# Substitutions in an antibody Fv against a Pseudomonas heme-binding protein

The target is a GlcG/HbpS family heme-binding protein from Pseudomonas. Its site combines strands, the loop joining them and neighbouring helices.

Target sequence: MILTQSCLTLDLARHCLNATLQKASELNVRVSIAIVDVGGNLIHMAHMDGAPLQSRDIALNKALTAVGFGISTSQWQSRLERCSTAVQRGLPAQPTIALFGGGEPFRLTSQVIGAIGVSGASEAIDCECALAAIARATELLDLEQ

Starting Fv: VH: QVQLQESGPGLVKPSETLSLTCTVSGFSDKFVDWHWVRQAPGKGLEWLGVINENGETGYNTPFTSRLTISVDTSKNQFSLKLSSVTAADTAVYYCARQNRTTIKHWGQGTLVTVSS VL: EIVLTQSPDFQSVTPKEKVTITCRASQSVIFFLHWYQQKPDQSPKLLIKHAKTLHSGIPSRFSGSGSGTDFTLTINSLEAEDAATYYCQQDRDLPFTFGQGTKLEIK

Computed backbone of the complex, before any changes:
Amino acid sequence: MILTQSCLTLDLARHCLNATLQKASELNVRVSIAIVDVGGNLIHMAHMDGAPLQSRDIALNKALTAVGFGISTSQWQSRLERCSTAVQRGLPAQPTIALFGGGEPFRLTSQVIGAIGVSGASEAIDCECALAAIARATELLDLEQ
Amino acid sequence: QVQLQESGPGLVKPSETLSLTCTVSGFSDKFVDWHWVRQAPGKGLEWLGVINENGETGYNTPFTSRLTISVDTSKNQFSLKLSSVTAADTAVYYCARQNRTTIKHWGQGTLVTVSS
Amino acid sequence: EIVLTQSPDFQSVTPKEKVTITCRASQSVIFFLHWYQQKPDQSPKLLIKHAKTLHSGIPSRFSGSGSGTDFTLTINSLEAEDAATYYCQQDRDLPFTFGQGTKLEIK
Repeated sequence: MILTQSCLTLDLARHCLNATLQKASELNVRVSIAIVDVGGNLIHMAHMDGAPLQSRDIALNKALTAVGFGISTSQWQSRLERCSTAVQRGLPAQPTIALFGGGEPFRLTSQVIGAIGVSGASEAIDCECALAAIARATELLDLEQ
Repeated sequence: QVQLQESGPGLVKPSETLSLTCTVSGFSDKFVDWHWVRQAPGKGLEWLGVINENGETGYNTPFTSRLTISVDTSKNQFSLKLSSVTAADTAVYYCARQNRTTIKHWGQGTLVTVSS
Repeated sequence: EIVLTQSPDFQSVTPKEKVTITCRASQSVIFFLHWYQQKPDQSPKLLIKHAKTLHSGIPSRFSGSGSGTDFTLTINSLEAEDAATYYCQQDRDLPFTFGQGTKLEIK
């Protein structure tokens, strides 16, 4: 038995990363950006000049969390409230987990094909930057009829 | 062109299982999800559920115990079974195809009446 | 579950006028909001995808705007053939949901 999965390509990732960089510049912030494929392999990244050092790993962790769970990392505040205390304490402590906004999965139909993570500004701004990439991907994927 | 056609009995007795099949013809793209949507007479659209090419499903909450959606890729068909029906399940049932990012193709719809 | 509330439920309009229909979501759907047209005894037809993108083959008099929780469908010079019921639909989260519909009639 084998599984076939669609993966976000480098070409699409380049367009998405550029959209995120443009949004970050418009918002006058400095961020780190990571884009991973469906397997969690880093395929594209940027670290803007002056972005916080820790943002590199945090952006990657947001991308890995988004692709792994298949949902926006911004949804985890409410999801954790429904979890046991053991999960609330334990899940955030796991390597590669970031349970706050700025991570967004890329989708084609119901399937996750990769994810982006953004870190370096406020949580809300990180989300706006990540969503610029999602919007760009959606536009480009919709050109196929 | 992609075309969808619903088929199945138009009349179902209360407490029995409503069973419909959607047959897909024409050019078929790879990245598709299959949806069922219904519309009671004079009412709005109600999303029932979705199935992907791998057989993974998502159902609307009121239907999770009664609804089964399945796909047979060798026949280009997907099916709906709704158990324990009542008069409230009388509706036009549509199958619909989500192509890439949005639902773009709809069947003609088939009226199913639940009556003794 | 994300509830979509449309306004108005019904509107009677004169040809050539501008028509505005709104859709409010109970939670943010970002831009994952689509508009469908359904004429009597017909299947729904996609008009606008992702809040503002006109679907292929749809006349330019239709446009969409908004993001987050507040969305608008605009018909810029109504034609007689636009008499129909209009639905917004979100696919941000399962279950997918539709608004209750807005029926447009021509005076």

Every structure and outcome here comes from computation, with nothing measured in a laboratory. Numbering runs sequentially along each chain, not by an antibody scheme, and binder residues are marked heavy or light.

In the starting model, heavy F31 and R100 lie against target L108, while heavy D33 and Q98 meet the target loop of T109 and S110. Heavy T101 and light I30, F31, K49 and H50 follow the target helix from L131 to D142. Each trial modifies the incumbent, the best design so far, and is compared with it.

## Trial 1: heavy F31Y and D33E, light R92N

Would ordering these substitutions give me a better predicted binder? No, an equivalent one, so the starting design stays.

Heavy Y31 rests on target L108 as the phenylalanine does. Heavy E33 hydrogen-bonds to target T109 and S110 but lacks the aspartate's bond to the S110 backbone. Light N92 gives up a salt bridge to target E104 and only grazes Q75. Elsewhere, heavy R100 gains contact with target D142 and heavy K104 forms a salt bridge to it, while light D93 loses its bond to target Q75. Gains and losses may cancel.

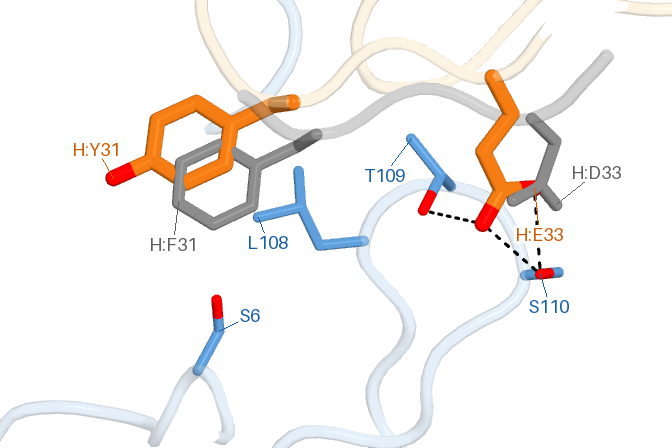
Heavy D33E and F31Y, with old side chains gray, new ones orange, and target residues including L108, T109 and S110 blue. The close-ups each come from a single predicted structure, whose polar contacts are dashed; the description keeps to bonds found in a majority of the models.

## Trial 2: heavy N52L, R100N and K104A, light R92L

Is predicted binding gained or reduced with this set? Greatly reduced.

The variant has no reliable placement on the target. In the incumbent, heavy N52 and K104 make only glancing contact, but heavy R100 reaches target L108 and E144, and light R92 pairs with target E104. Removing three positive charges near acidic target residues may contribute.

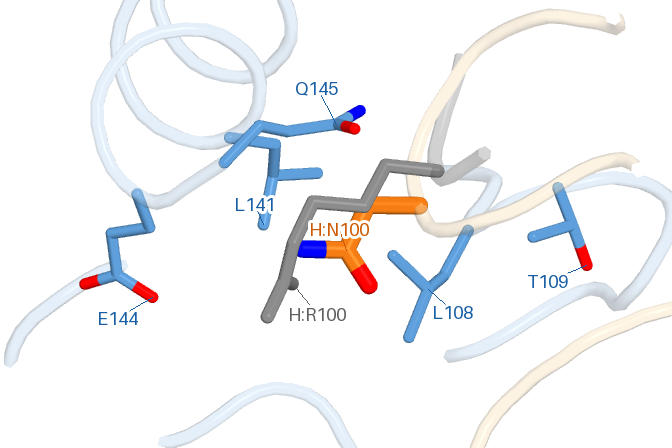
Heavy R100N beside target L108, T109 and E144.

## Trial 3: heavy D33Q, light F31W and K49Y

In which direction do these substitutions push modelled binding? Sharply downward.

No dependable pose emerges. Heavy D33Q neutralizes the group bonded to target S110, light F31W enlarges the ring against target I134 and A135, and light K49Y removes a positive charge beside target D142. Either crowding or lost polar pairing could be responsible.

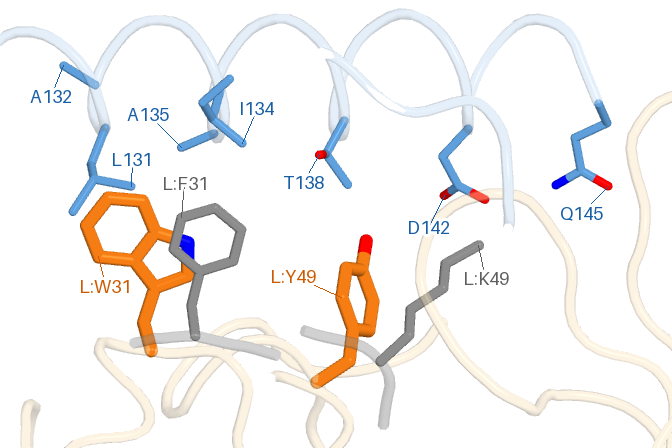
Light F31W and K49Y near target I134, A135 and D142.

## Trial 4: heavy D33S and T101K, light I30G and R92N

Should I expect a better binder from this combination? No, the prediction is far worse, with the pose uncertain.

Heavy T101, hydrogen-bonded to target D142, becomes a lysine that may be too long despite its complementary charge. Heavy S33 may fall short of target S110, and the light substitutions remove the side chains meeting target L131 and E104.

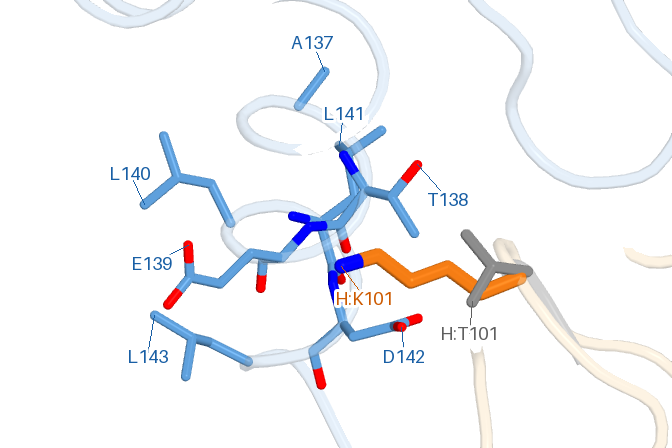
Heavy T101K, laid onto the incumbent's pose, near target T138 and D142.

## Trial 5: heavy D33P, R100K and T101A, light F31L

Is computed binding gained or reduced here? Reduced by a wide margin.

Heavy P33 and A101 lack the side-chain oxygens that bond to target S110 and D142. Heavy K100 keeps its charge but loses arginine's flat tip, and light L31 removes the ring on target I134 and A135. Without a trustworthy pose, each remains only a possible cause.

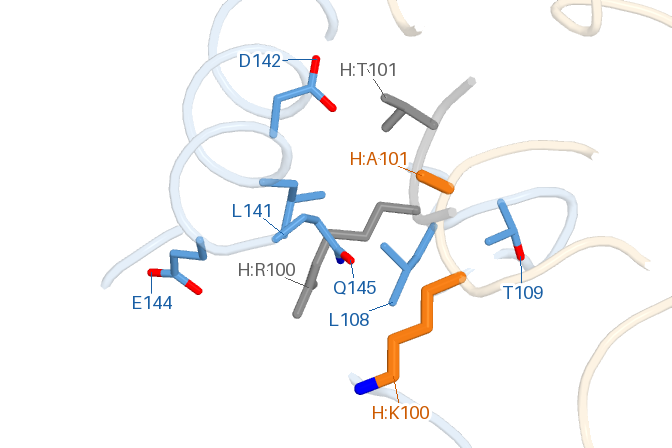
Heavy R100K and T101A with target L108, T109 and D142.

## Trial 6: heavy D33L and N52F, light F31L

Which way does this set move predicted binding? Far downward, leaving the complex unresolved.

Heavy D33 bonds to target S110, and heavy N52 brushes target S110 and Q111. Hydrophobic replacements plausibly leave that polar patch without partners. Light L31 may also cover target I134 and A135 less well than phenylalanine.

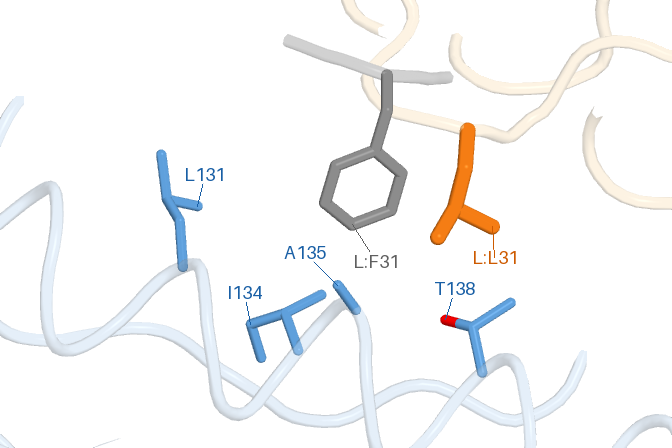
Light F31L facing target L131, I134, A135 and T138.

## Trial 7: heavy S28T, F31Y and D33E, light F32Y

Would ordering this variant give me a better binder than I have now? Yes, it is predicted to be better, and all four substitutions pass into the new incumbent.

Light F32 scarcely reaches target I134, whereas light Y32 lies against target R107, an arginine whose flat, charged end suits an aromatic partner. The longer heavy E33 retains the bonds to target S110 and its backbone while adding one to T109. Heavy Y31 stays on target L108, and heavy position 28 has no lasting contact before or after.

Heavy K104 also gains a salt bridge to target D142, and light R92 leaves target E104 to bond with S72 and touch Q75. Trial 1 shares heavy F31Y and D33E without a gain, which makes light Y32 a plausible contributor, though other differences prevent isolating it.

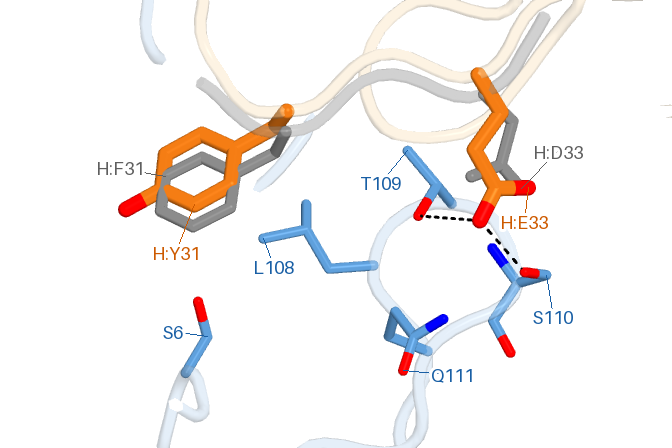
Heavy D33E and F31Y beside target L108, T109, S110 and Q111.

## Trial 8: heavy E56M and T101S, light Y32D and R92M

Is modelled binding gained or reduced with these substitutions? Heavily reduced, and no convincing pose remains.

Light D32 offers target R107 an opposite charge but removes the ring that contacts it. Light M92 cannot reproduce arginine's bond to target S72, and heavy S101 loses a methyl group beside target D142. Heavy E56 only skims target Q111, so its replacement seems a less likely cause.

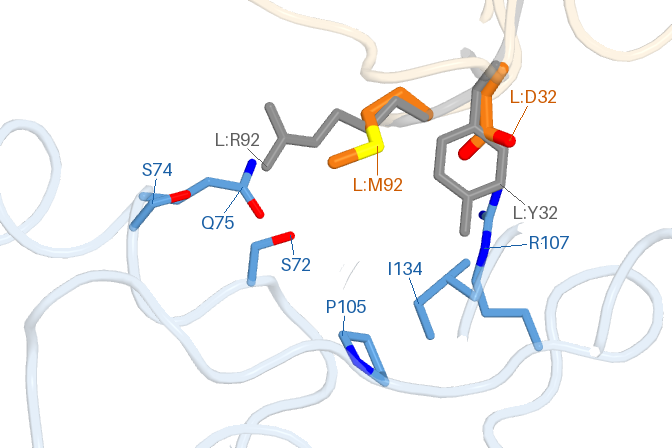
Light R92M and Y32D, laid onto the incumbent's pose, with target S72, Q75 and R107.

## Trial 9: heavy E33H and N99K, light K49I and R92Y

In which direction does this combination push expected binding? Steeply downward.

It removes heavy E33's carboxylate from target T109 and S110, light K49's salt bridge to target D142, and light R92's side chain from target S72. Heavy K99 adds a positive charge where asparagine hardly meets target D142, apparently without compensating. The new contacts cannot be reliably assigned.

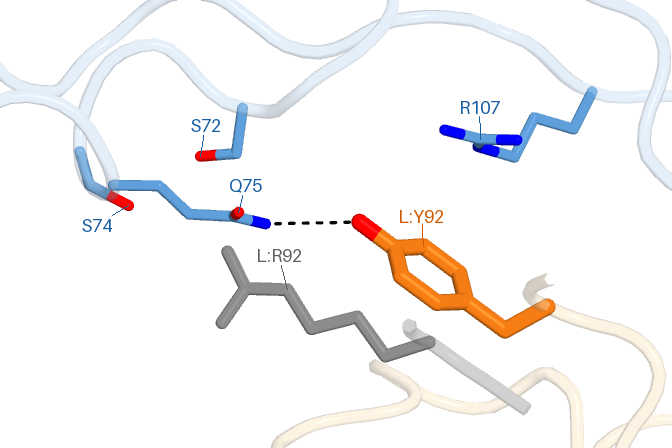
Light R92Y near target S72, S74, Q75 and R107.

## Trial 10: heavy V32I, E33L and R100K, light I30V

Would this set give me a better predicted binder? No, a much worse one with no settled pose.

Heavy V32I and light I30V are modest changes near target T109 and L131, respectively. Likelier causes are heavy L33, whose side chain cannot hydrogen-bond to the target loop, and heavy K100, which may not reproduce arginine's salt bridge and hydrogen bond to target E144.

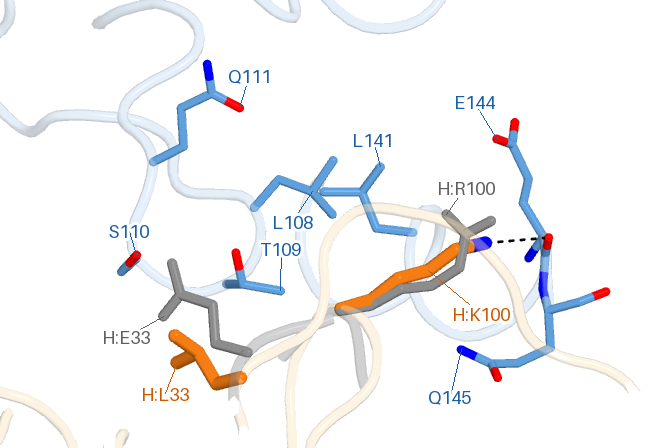
Heavy R100K and E33L with target L108, T109, S110 and E144.

## Trial 11: heavy R100N, light I30P and F31Y

Is predicted binding gained or reduced this time? Strongly reduced.

Heavy N100 is probably too short to span target L108 and E144. Light P30 may distort the binder loop at target L131, and light Y31 adds a hydroxyl near nonpolar target I134 and A135. The modelled complex is too uncertain to distinguish these explanations.

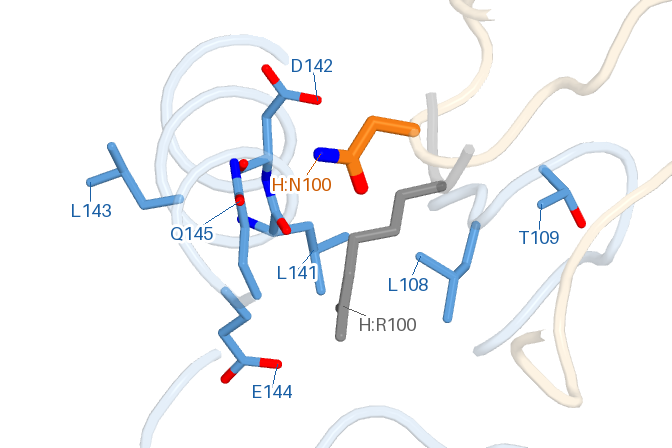
Heavy R100N, laid onto the incumbent's pose, beside target L108, T109 and E144.

## Trial 12: heavy R100M and T101R, light I30L and Y32E

Where do these substitutions push computed binding? Far downward, with no credible placement.

Heavy M100 keeps length but cannot form the salt bridge to target E144, and heavy R101 may crowd target D142. Light E32 again replaces the ring at target R107 with an acid. Light I30L, beside target L131, is chemically the mildest change.

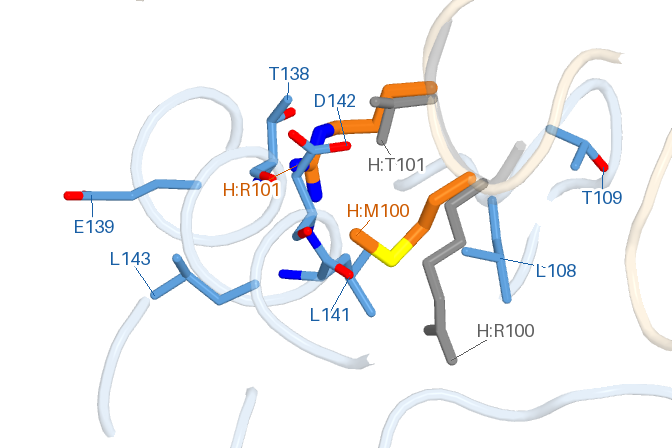
Heavy R100M and T101R, laid onto the incumbent's pose, near target L108, T138 and D142.

## Trial 13: heavy E56L, Q98I and R100S, light H50T

Should I expect a better binder if I order this variant? No, it is predicted to be far worse.

Heavy S100 and light T50 shrink the side chains reaching target L108 and T138, respectively, which may leave gaps. Heavy L56 and I98 add hydrophobic groups near target Q111 and T109, but with the pose undetermined their effects are unknown.

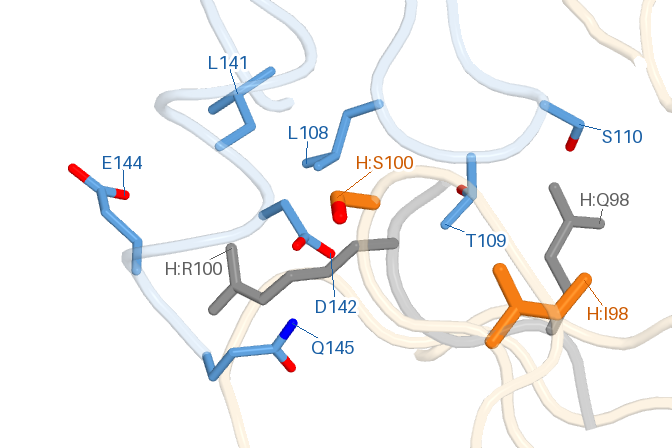
Heavy R100S and Q98I with target L108, T109, S110 and E144.

## Trial 14: heavy R100Q and T101N, light Y32G

Is modelled binding gained or reduced with this set? Reduced.

The Fv adopts a different pose. Heavy position 100 leaves target L108, T109 and E144 for G70 and I71, and heavy position 101 leaves target D142. Both now make backbone hydrogen bonds with target Q75. Light G32 has no persistent contact to replace tyrosine's on target R107. Together, the replaced side chains appear to help hold the incumbent's orientation.

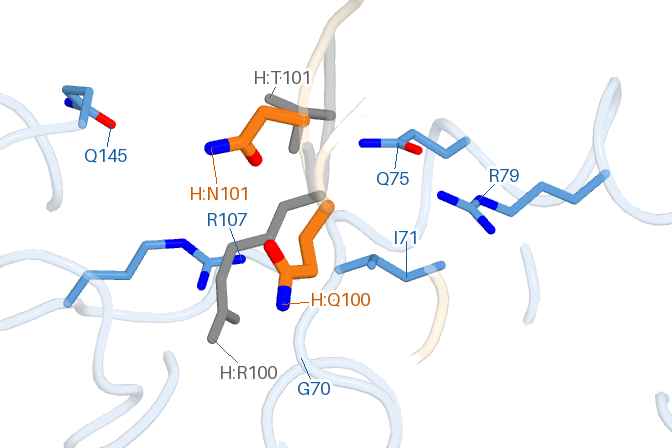
Heavy R100Q and T101N, with the old binder laid onto the new pose, near target G70, I71 and Q75.

## Trial 15: heavy R100Y, light Y32A and D93H

In which direction is binding predicted to move? Sharply downward, without a reliable pose.

Heavy Y100 supplies bulk but no charge for target E144. Light A32 removes the ring against target R107, and light H93 replaces the aspartate bonded to target Q75. Several parts of the interface may therefore weaken at once.

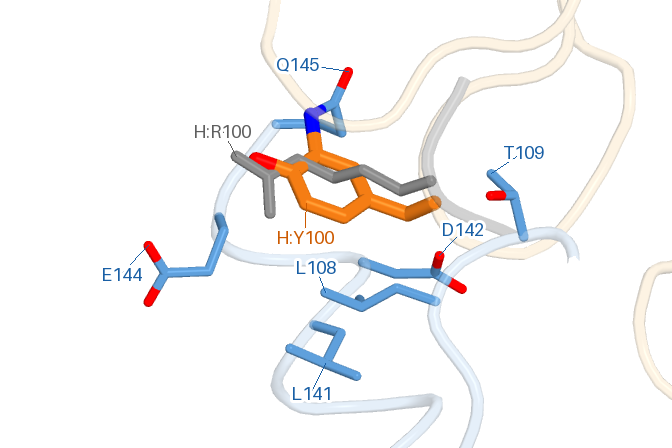
Heavy R100Y beside target L108, T109, L141 and E144.

## Trial 16: heavy Q98L, light I30L and R92N

Would ordering these substitutions give me a better predicted binder? Yes, and the variant becomes the incumbent, carrying all three forward.

Heavy L98 touches target T109 as glutamine does, perhaps suiting its methyl group better. Light position 30 shifts from target L131 to S72. Light N92 trades arginine's contacts with target S72 and Q75 for a backbone hydrogen bond with R107, and heavy T101 gains contact with target T138.

Both light substitutions also occur in earlier variants that bring no gain, so their value may depend on their neighbours. None of the three can be credited alone.

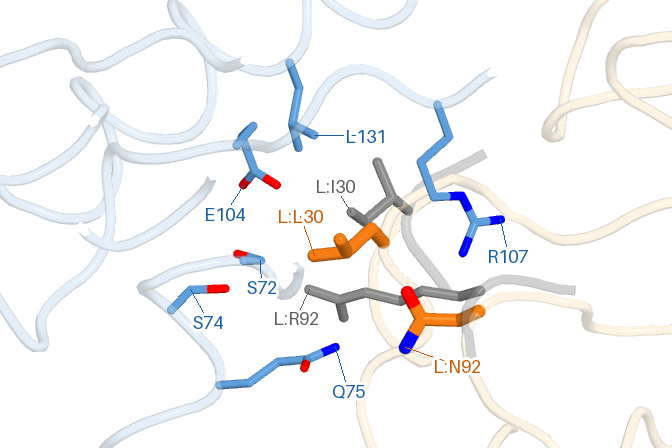
Light R92N and I30L near target S72, Q75, R107 and L131.

## Trial 17: heavy R100L, light D91R and D93Y

Is expected binding gained or reduced with this combination? Greatly reduced, so the incumbent stays.

The variant cannot be placed with confidence. Heavy L100 lacks the polar tip of arginine, which in the incumbent bonds to the backbone of target L141. Light D91 makes a backbone hydrogen bond with target R107, so an arginine there may be repelled. Light D93 only grazes target Q75, and its contacts explain little.

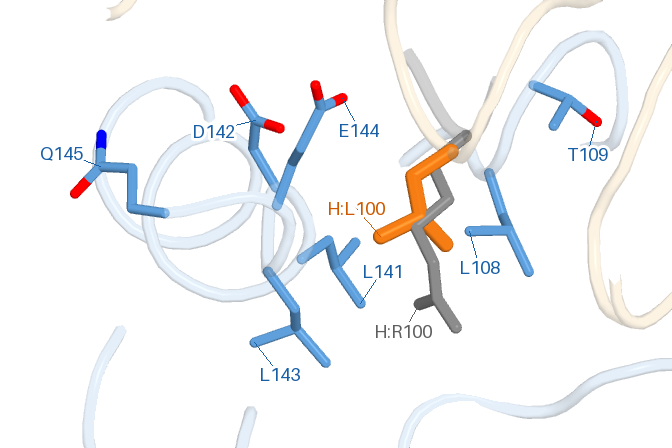
Heavy R100L with target L108, T109 and L141.

## What this target wants from a binder

The best design comes from trial 16 and is predicted to bind far better than the start, with a confidently modelled interface. It carries heavy S28T, F31Y, D33E and Q98L, and light I30L, F32Y and R92N.

Final Fv: VH: QVQLQESGPGLVKPSETLSLTCTVSGFTDKYVEWHWVRQAPGKGLEWLGVINENGETGYNTPFTSRLTISVDTSKNQFSLKLSSVTAADTAVYYCARLNRTTIKHWGQGTLVTVSS VL: EIVLTQSPDFQSVTPKEKVTITCRASQSVLFYLHWYQQKPDQSPKLLIKHAKTLHSGIPSRFSGSGSGTDFTLTINSLEAEDAATYYCQQDNDLPFTFGQGTKLEIK

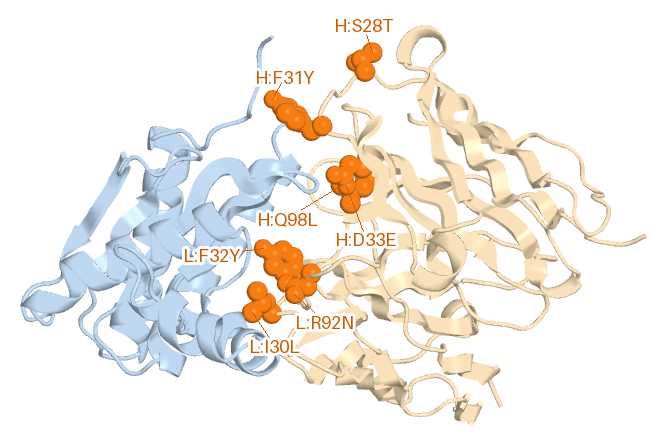
The whole final complex, with the target pale blue, the binder pale orange and side chains that differ from the start as orange spheres.

Around target L108 to S110, the predictions favor an aromatic ring at heavy 31, an acid at heavy 33 and arginine at heavy 100, with leucine accepted at heavy 98. Around target T138 and D142, they favor threonine at heavy 101, histidine at light 50, and lysines at heavy 104 and light 49. Light F31 covers target I134 and A135. Target R107 takes the ring of light Y32 and backbone hydrogen bonds with light D91 and N92, while light L30 meets target S72.

The predictions disfavor variants that replace heavy R100, even with lysine, alter heavy T101 or light F31, remove the charge at heavy 33 or light 49, or put a small or acidic residue at light 32. Because every substitution comes with others, these preferences are inferred from combinations. Overall, the predictions favor keeping those anchors and making moderate changes in shape around them.